Editing a nanobody against a VOC domain-containing protein

The target is a VOC domain-containing protein from Fundidesulfovibrio, possibly a single domain of it. Its site combines helices with neighboring strands and loops.

Target sequence: MSAVSLTPNLMVENVHRAAAFWCGLLGFTFRMGVDSARGFHQALDPGADLVYAQFVSGSCEVMVQRRDSLGGELPLLAGRPTGGAFTLYLQVDDLEALHARLKDAVTTVKGPETAFYGMREWYVTDPDGTVVCLAQPAGA

Starting nanobody: DVQLQASGGGSVQAGGSLRLSCVASQNLDDFLSEGWYRQVPGSQRERVALIYGGNIKYAGSVEGRFTISRDNAKNSIYLQMNNLKPEDSAVYYCRAIYVKSYWGQGTQVTVSS

Computed backbone of the complex, before any changes:
């Protein structure tokens, strides 16, 4: 058996705030969400009490799920801090343009700088503490 | 579409205080960030205070004198400005980031010597 796809499901405190990061800042598209009454949403409705959402950009997908929903399904996770002990490595097509647009709107953890392996890298956090590395080959 | 209504500006003498208010048309907890910016004519807007993921940051020139806060029940963002200086004179804009960046209409602060 081989893997077909891999999609992170990030625990978040607020799905709308996560959508502001992934869609508003990073240009992902809201694909669908689920509200607290198990209603399905094909568009981001500011009035909806969303507990889950899917964001897509090309072949990239990220899911987010609110703590009460994810912790209800998986009690092991209910008390853990959001953000985790991992990074998401997101290769983008124009890091310089993205940095110029976003540098005043997000918290920088590190960079932008060129790693010894030839990648231009900028580490930011989302509002739930998830660390995202926005990356591009140097000289691209 | 998010609407932001800024108010609370005015004229004060140096050393005085003002409190700016910004009322949002949407729950503040849904925003990625909220902040106050200021602009003098002919200059770019500069960030004065930012709330991002519950963390607060201030411009060095206002740290210790200005305080940003929120009242979620009133969908309101505040900037308490103490010990005002003539160089603090500017139009102050609130900003909220959701699916895009939204700006209030601005409120003028004038600090005289």

All structures and binding outcomes here are computed, not measured. Nanobody numbering is sequential, and residues belong to the binder unless labeled as the target's.

Initially, CDR1's Asp29 and Asp30 hydrogen-bond to target Asn14, while Leu32 rests on target Ala20, Phe21, Leu25 and Pro127. CDR2's Tyr52 lies against target Val106, Thr107, Thr125 and Asp126, bonding to that Thr125's backbone. In CDR3, Tyr98 packs against and bonds to target His16, and Ile97 meets target Ala105. Framework Arg47 bonds to target Asp104's backbone.

1. D29Y/G53H is predicted to weaken binding greatly. Asp29 had bonded through its backbone to target Asn14, and CDR2's Gly53 grazed target Pro127. No reliable pose emerges, so contacts cannot explain the loss. The starting design remains the current lead.

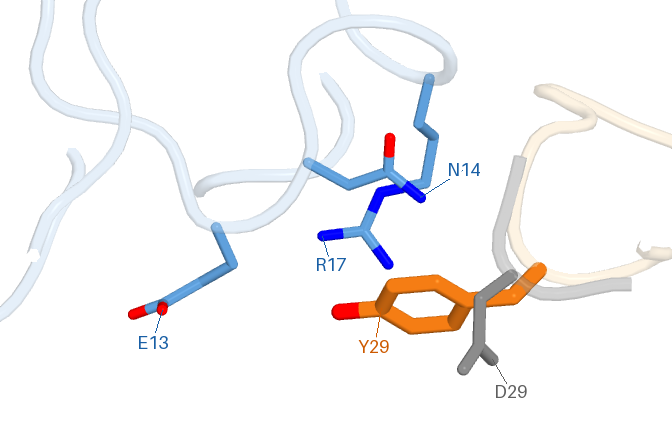
D29Y, old side chain gray and new orange, with target Glu13, Asn14 and Arg17 in blue. Dashes in these pictures mark polar contacts in a single prediction; only those that persist from model to model count as bonds in the text.

2. Taken together, L32M/G53D appears to disfavor modelled binding strongly. Again the pose is uncertain. Methionine may fit Leu32's nonpolar patch poorly, or position 53 may need glycine's smallness. Neither edit is kept.

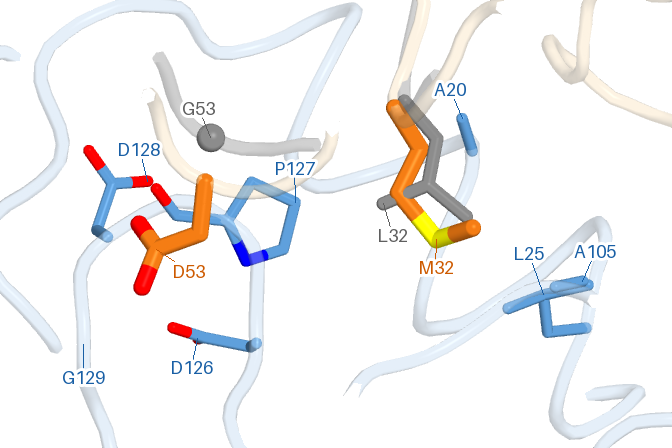
L32M/G53D with target Ala20, Leu25, Pro127 and Asp128.

3. Once D30I/V99L is introduced, the nanobody is predicted to bind much more tightly. Ile30 gives up aspartate's bond to target Asn14 but stays against target His16. In CDR3, Leu99 settles against target Leu44, which the shorter valine only brushed. Gln26 and Tyr98 gain contact with target Pro46, although Asp29, Leu32 and Ile97 lose contacts. Added nonpolar packing plausibly outweighs the losses. This design becomes the current lead.

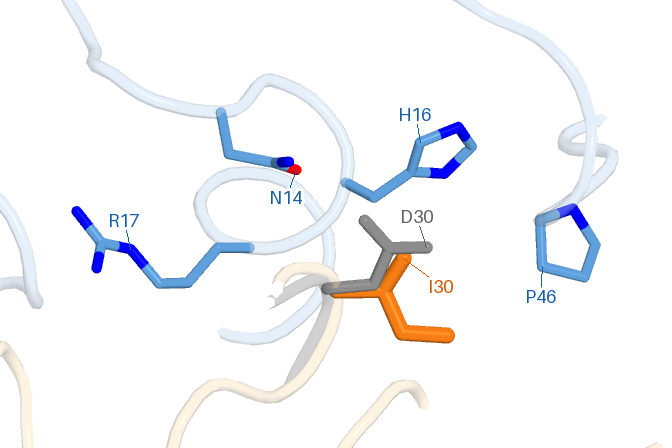
D30I with target Asn14, His16, Arg17 and Pro46.

4. As a result of N55R/K57D in CDR2, predicted affinity is lost. Arg55 bonds to target Thr125 where asparagine had no stable partner, while Asp57 loses lysine's faint contact with target Thr107. CDR1 gains backbone bonds to target Arg17, and Gln26 leaves target Pro46. These contacts do not explain the decline, and both edits are dropped.

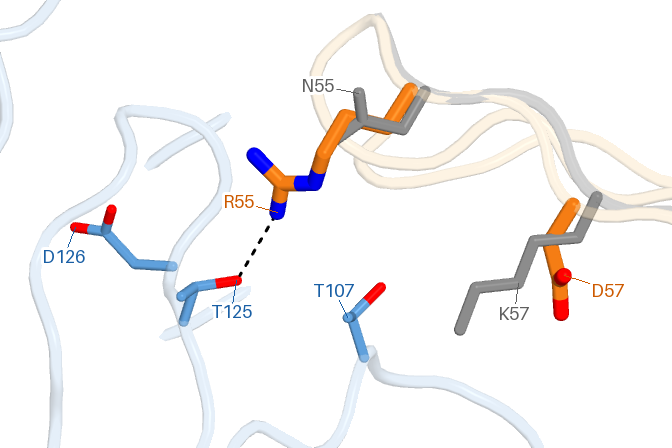
N55R/K57D with target Thr107, Thr125 and Asp126.

5. Y52D/G53L/Y98F sharply weakens computed binding. Asp52 loses all of tyrosine's contacts, and Arg47 its bond to target Asp104. Leu53 reaches target Pro127; Phe98 adds target Ala20 and Leu44 but lacks the hydroxyl for bonding to target His16. The new packing apparently cannot compensate, so the current lead stands.

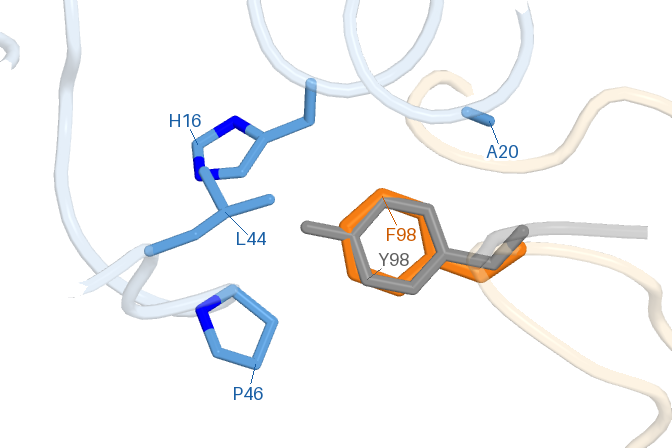
Y98F with target His16, Ala20, Leu44 and Pro46.

6. As a pair, I30Y/Y52M appears to disfavor predicted binding. Tyr30 keeps target His16 and adds packing and a hydrogen bond at target Pro46. Met52 touches only target Ala105 and Val106, and the bonds to the backbones of target Thr125 and Asp104 disappear. A flexible thioether may be a poor substitute for a flat, hydroxyl-bearing ring. The pair is discarded.

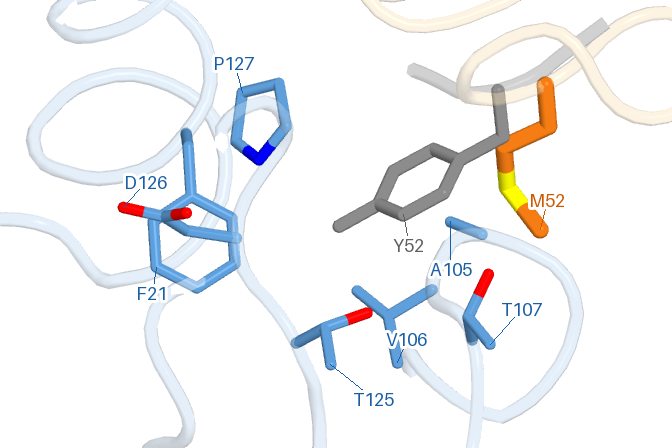
Y52M with target Ala105, Val106, Thr107 and Thr125.

7. With I30N/G54R/K57D, the nanobody is expected to become a tighter binder. Asn30 restores a bond to target Asn14 while staying against target His16. Unlike the unengaged glycine, CDR2's Arg54 bonds to target Thr82 and target Asp128's backbone. Asp57 bonds to target Thr107, which lysine only skimmed. Framework Tyr37 also bonds to target Asp104, and Asp29 to target Arg17. This wider polar network probably helps, though no edit is tested alone. This design becomes the current lead.

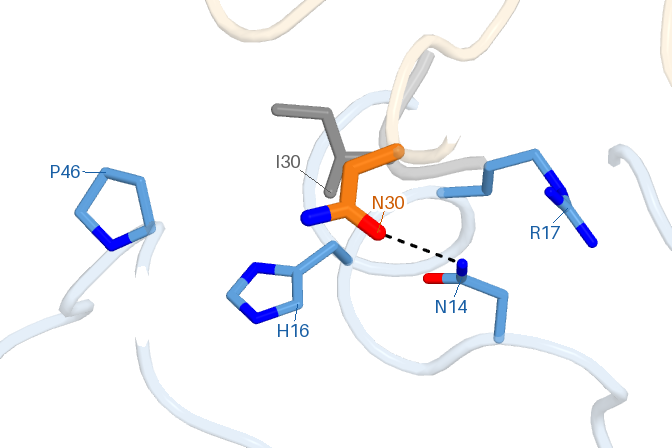
I30N with target Asn14, His16, Arg17 and Pro46.

8. N30F/Y52F costs predicted affinity. Phe30 still meets target His16, and Phe52 lies against target Phe21, Val106 and Asp126. Neither side chain can make the former hydrogen bonds to target Asn14 and Thr125, suggesting that polar tips matter alongside shape. The current lead is retained.

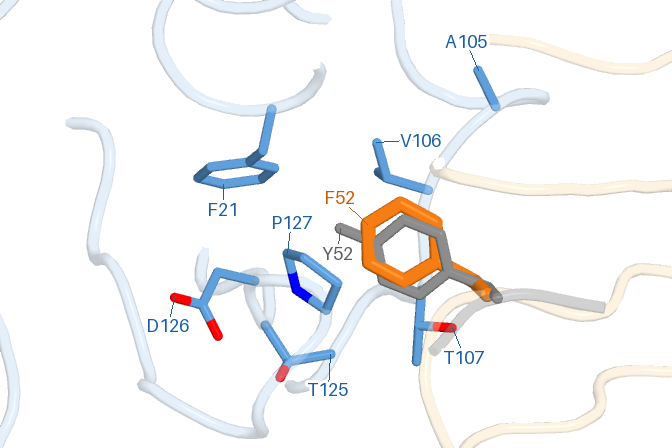
Y52F with target Phe21, Val106, Thr125 and Asp126.

9. Y52I/R95Y greatly weakens modelled binding. Ile52 trades tyrosine's broad footprint for a glancing contact with target Thr107. In CDR3, Tyr95 loses arginine's light touch on target Asp104 and Ala105, and framework contacts with target Asp104 diminish. Short, branched isoleucine probably cannot span the ring's surface. Neither edit carries forward.

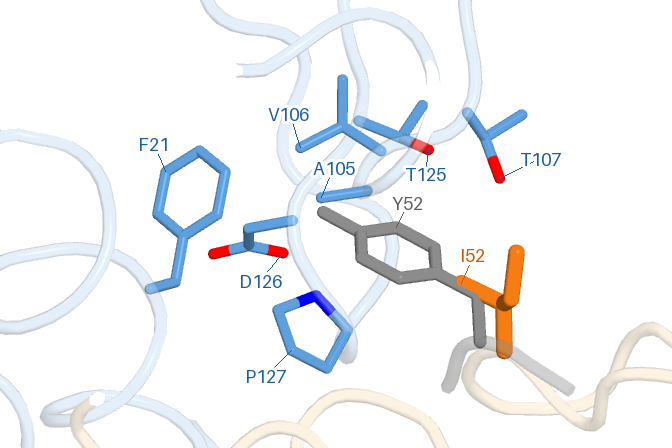
Y52I with target Val106, Thr107, Thr125 and Asp126.

10. In combination, N30S/Y98L appears strongly unfavorable for predicted binding. Ser30 only grazes target Asn14, His16 and Arg17. Leu98 merely brushes target Ala20, losing tyrosine's hold on target His16 and Pro46. Both replacements seem too short to engage this surface, and both are dropped.

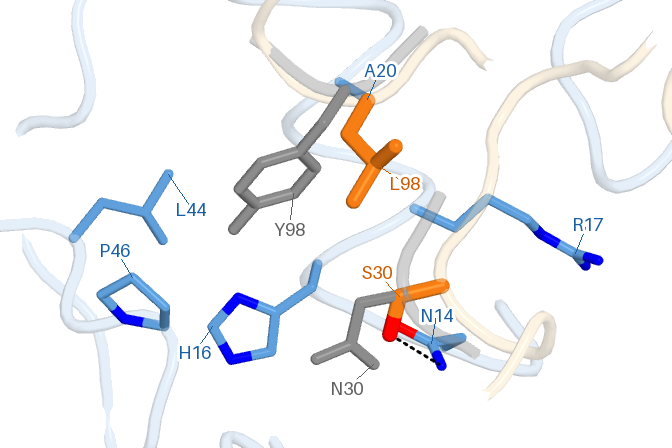
N30S/Y98L with target Asn14, His16, Ala20 and Pro46.

11. Once D29S/L50F/Y98I is introduced, the nanobody is predicted to bind far more weakly. Previously, Asp29's backbone bonded to target Arg17, CDR2's Leu50 met target Val106, and Tyr98 held target His16. Without a trustworthy new pose, the cause stays unresolved. The current lead stands.

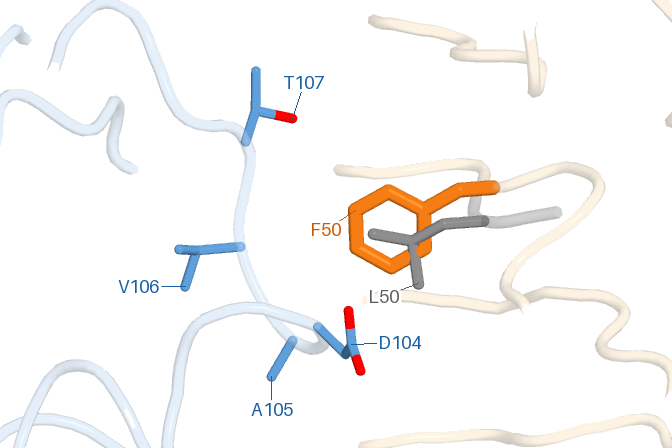
L50F with target Asp104, Ala105, Val106 and Thr107.

12. As a result of D29N/L32F, much computed affinity is lost. Asn29 keeps the backbone bond to target Arg17 and adds one to target Asn14. Phe32 gains target Arg17 but loses leucine's contact with target Phe21, so the larger ring may sit poorly in the nonpolar patch. The pair is discarded.

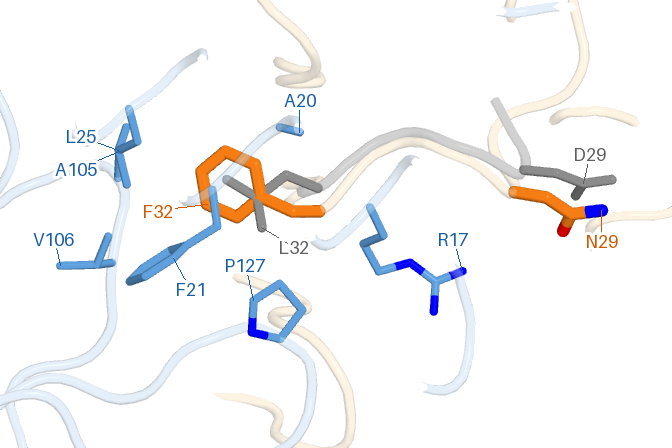
D29N/L32F with target Arg17, Ala20, Phe21, Leu25 and Pro127.

13. F31M/Y98L is predicted to weaken binding severely. In CDR1, Met31 skims target Arg17 just as phenylalanine did, while Leu98 again loses target His16 and Pro46. Removing Tyr98 is therefore the likelier cause. Neither edit is kept.

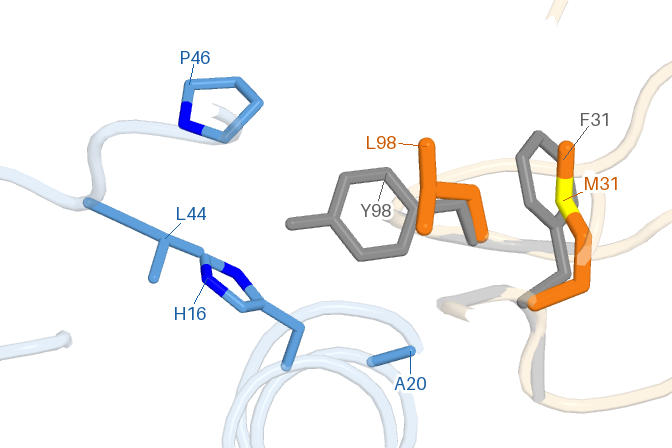
F31M/Y98L with target His16, Ala20, Leu44 and Pro46.

14. Taken together, N55R/I56P appears to favor modelled binding. Where asparagine grazed target Thr107, Arg55 bonds to target Pro127's backbone. Pro56, like isoleucine, has no stable target contact, but may stiffen CDR2. Arg54 exchanges its hydrogen bonds for packing against the like-charged target Arg17, and Arg47 loses its bond to target Asp104, so contacts explain the gain only partly. This design becomes the current lead.

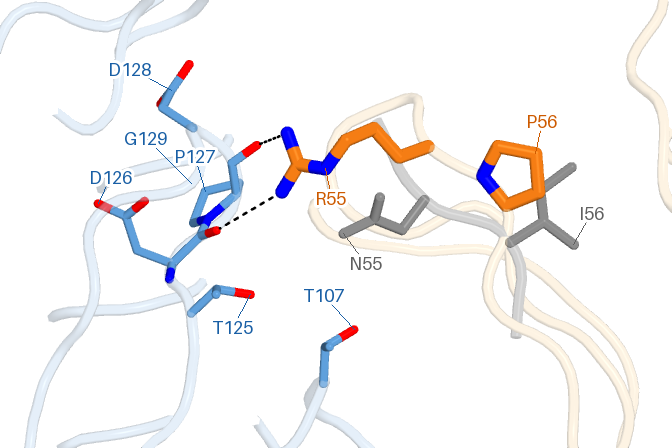
N55R/I56P with target Thr107, Thr125, Pro127 and Asp128.

15. With R54Y/Y98W/L99I, the nanobody is expected to become a much weaker binder. Tyr54 removes the like-charge pairing and bonds to target Arg17. Trp98 covers more surface but bonds to target His16's backbone instead of its side chain. Ile99 keeps target Leu44 and adds target Ala19. Arg55 loses its bond to target Pro127, but the contacts hardly explain so large a drop. The edits are dropped.

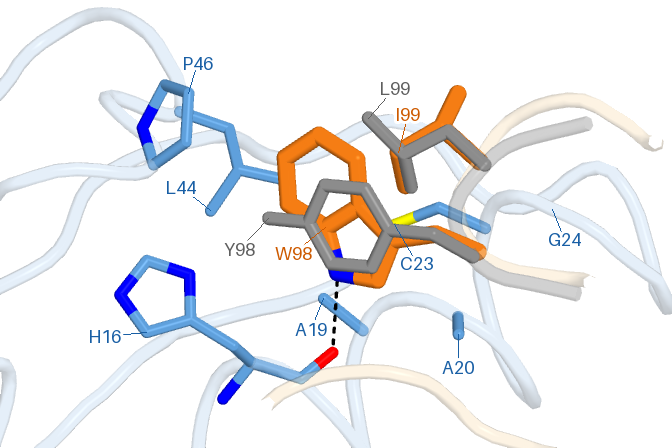
Y98W/L99I with target His16, Ala19, Ala20, Leu44 and Pro46.

16. L32M/R54F/Y98A brings a large loss of predicted affinity. Met32 retains leucine's partners and adds target Arg17, while Phe54 shifts to target Asp128 and Arg55 loses its bond. Ala98 only brushes target Ala20; losing the ring against target His16 and Pro46 is a plausible cause. The current lead stands.

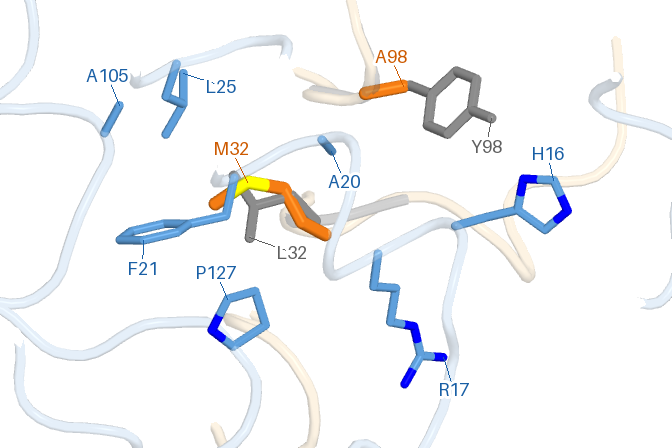
L32M/Y98A with target His16, Arg17, Ala20, Phe21 and Leu25.

The best overall is design 14, which carries D30N/G54R/N55R/I56P/K57D/V99L and is predicted to bind far better than the start.

Final sequence: DVQLQASGGGSVQAGGSLRLSCVASQNLDNFLSEGWYRQVPGSQRERVALIYGRRPDYAGSVEGRFTISRDNAKNSIYLQMNNLKPEDSAVYYCRAIYLKSYWGQGTQVTVSS

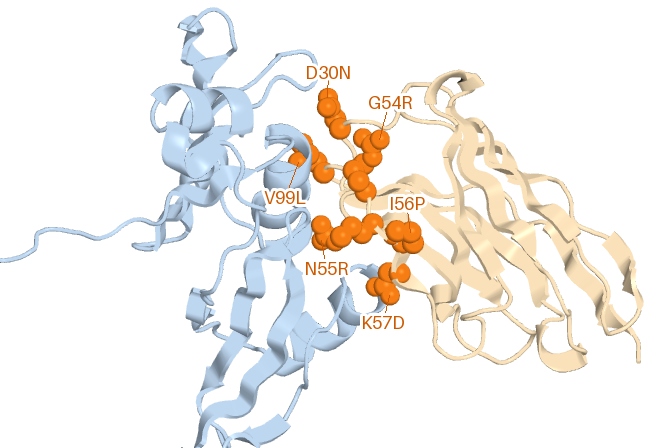
The final complex, target pale blue and binder pale orange, with side chains that differ from the start as orange spheres.

The predictions favor a core of Leu32 on the nonpolar patch around target Phe21, Tyr52 reaching target Thr125's backbone, and Tyr98 against target His16. Each tyrosine supplies both a ring and a hydrogen bond. Every design replacing a core residue fares worse, though always alongside other edits.

Around this core, they favor leucine at 99 for target Leu44, an amide at 30 for target Asn14, and a CDR2 combining Arg54, Arg55, Pro56 and Asp57. Context matters: N55R/K57D lowers predicted affinity in design 4, yet both edits belong to the final design. The predictions argue against giving up either tyrosine for extra packing and, less certainly, against replacing Asp29 or Gly53.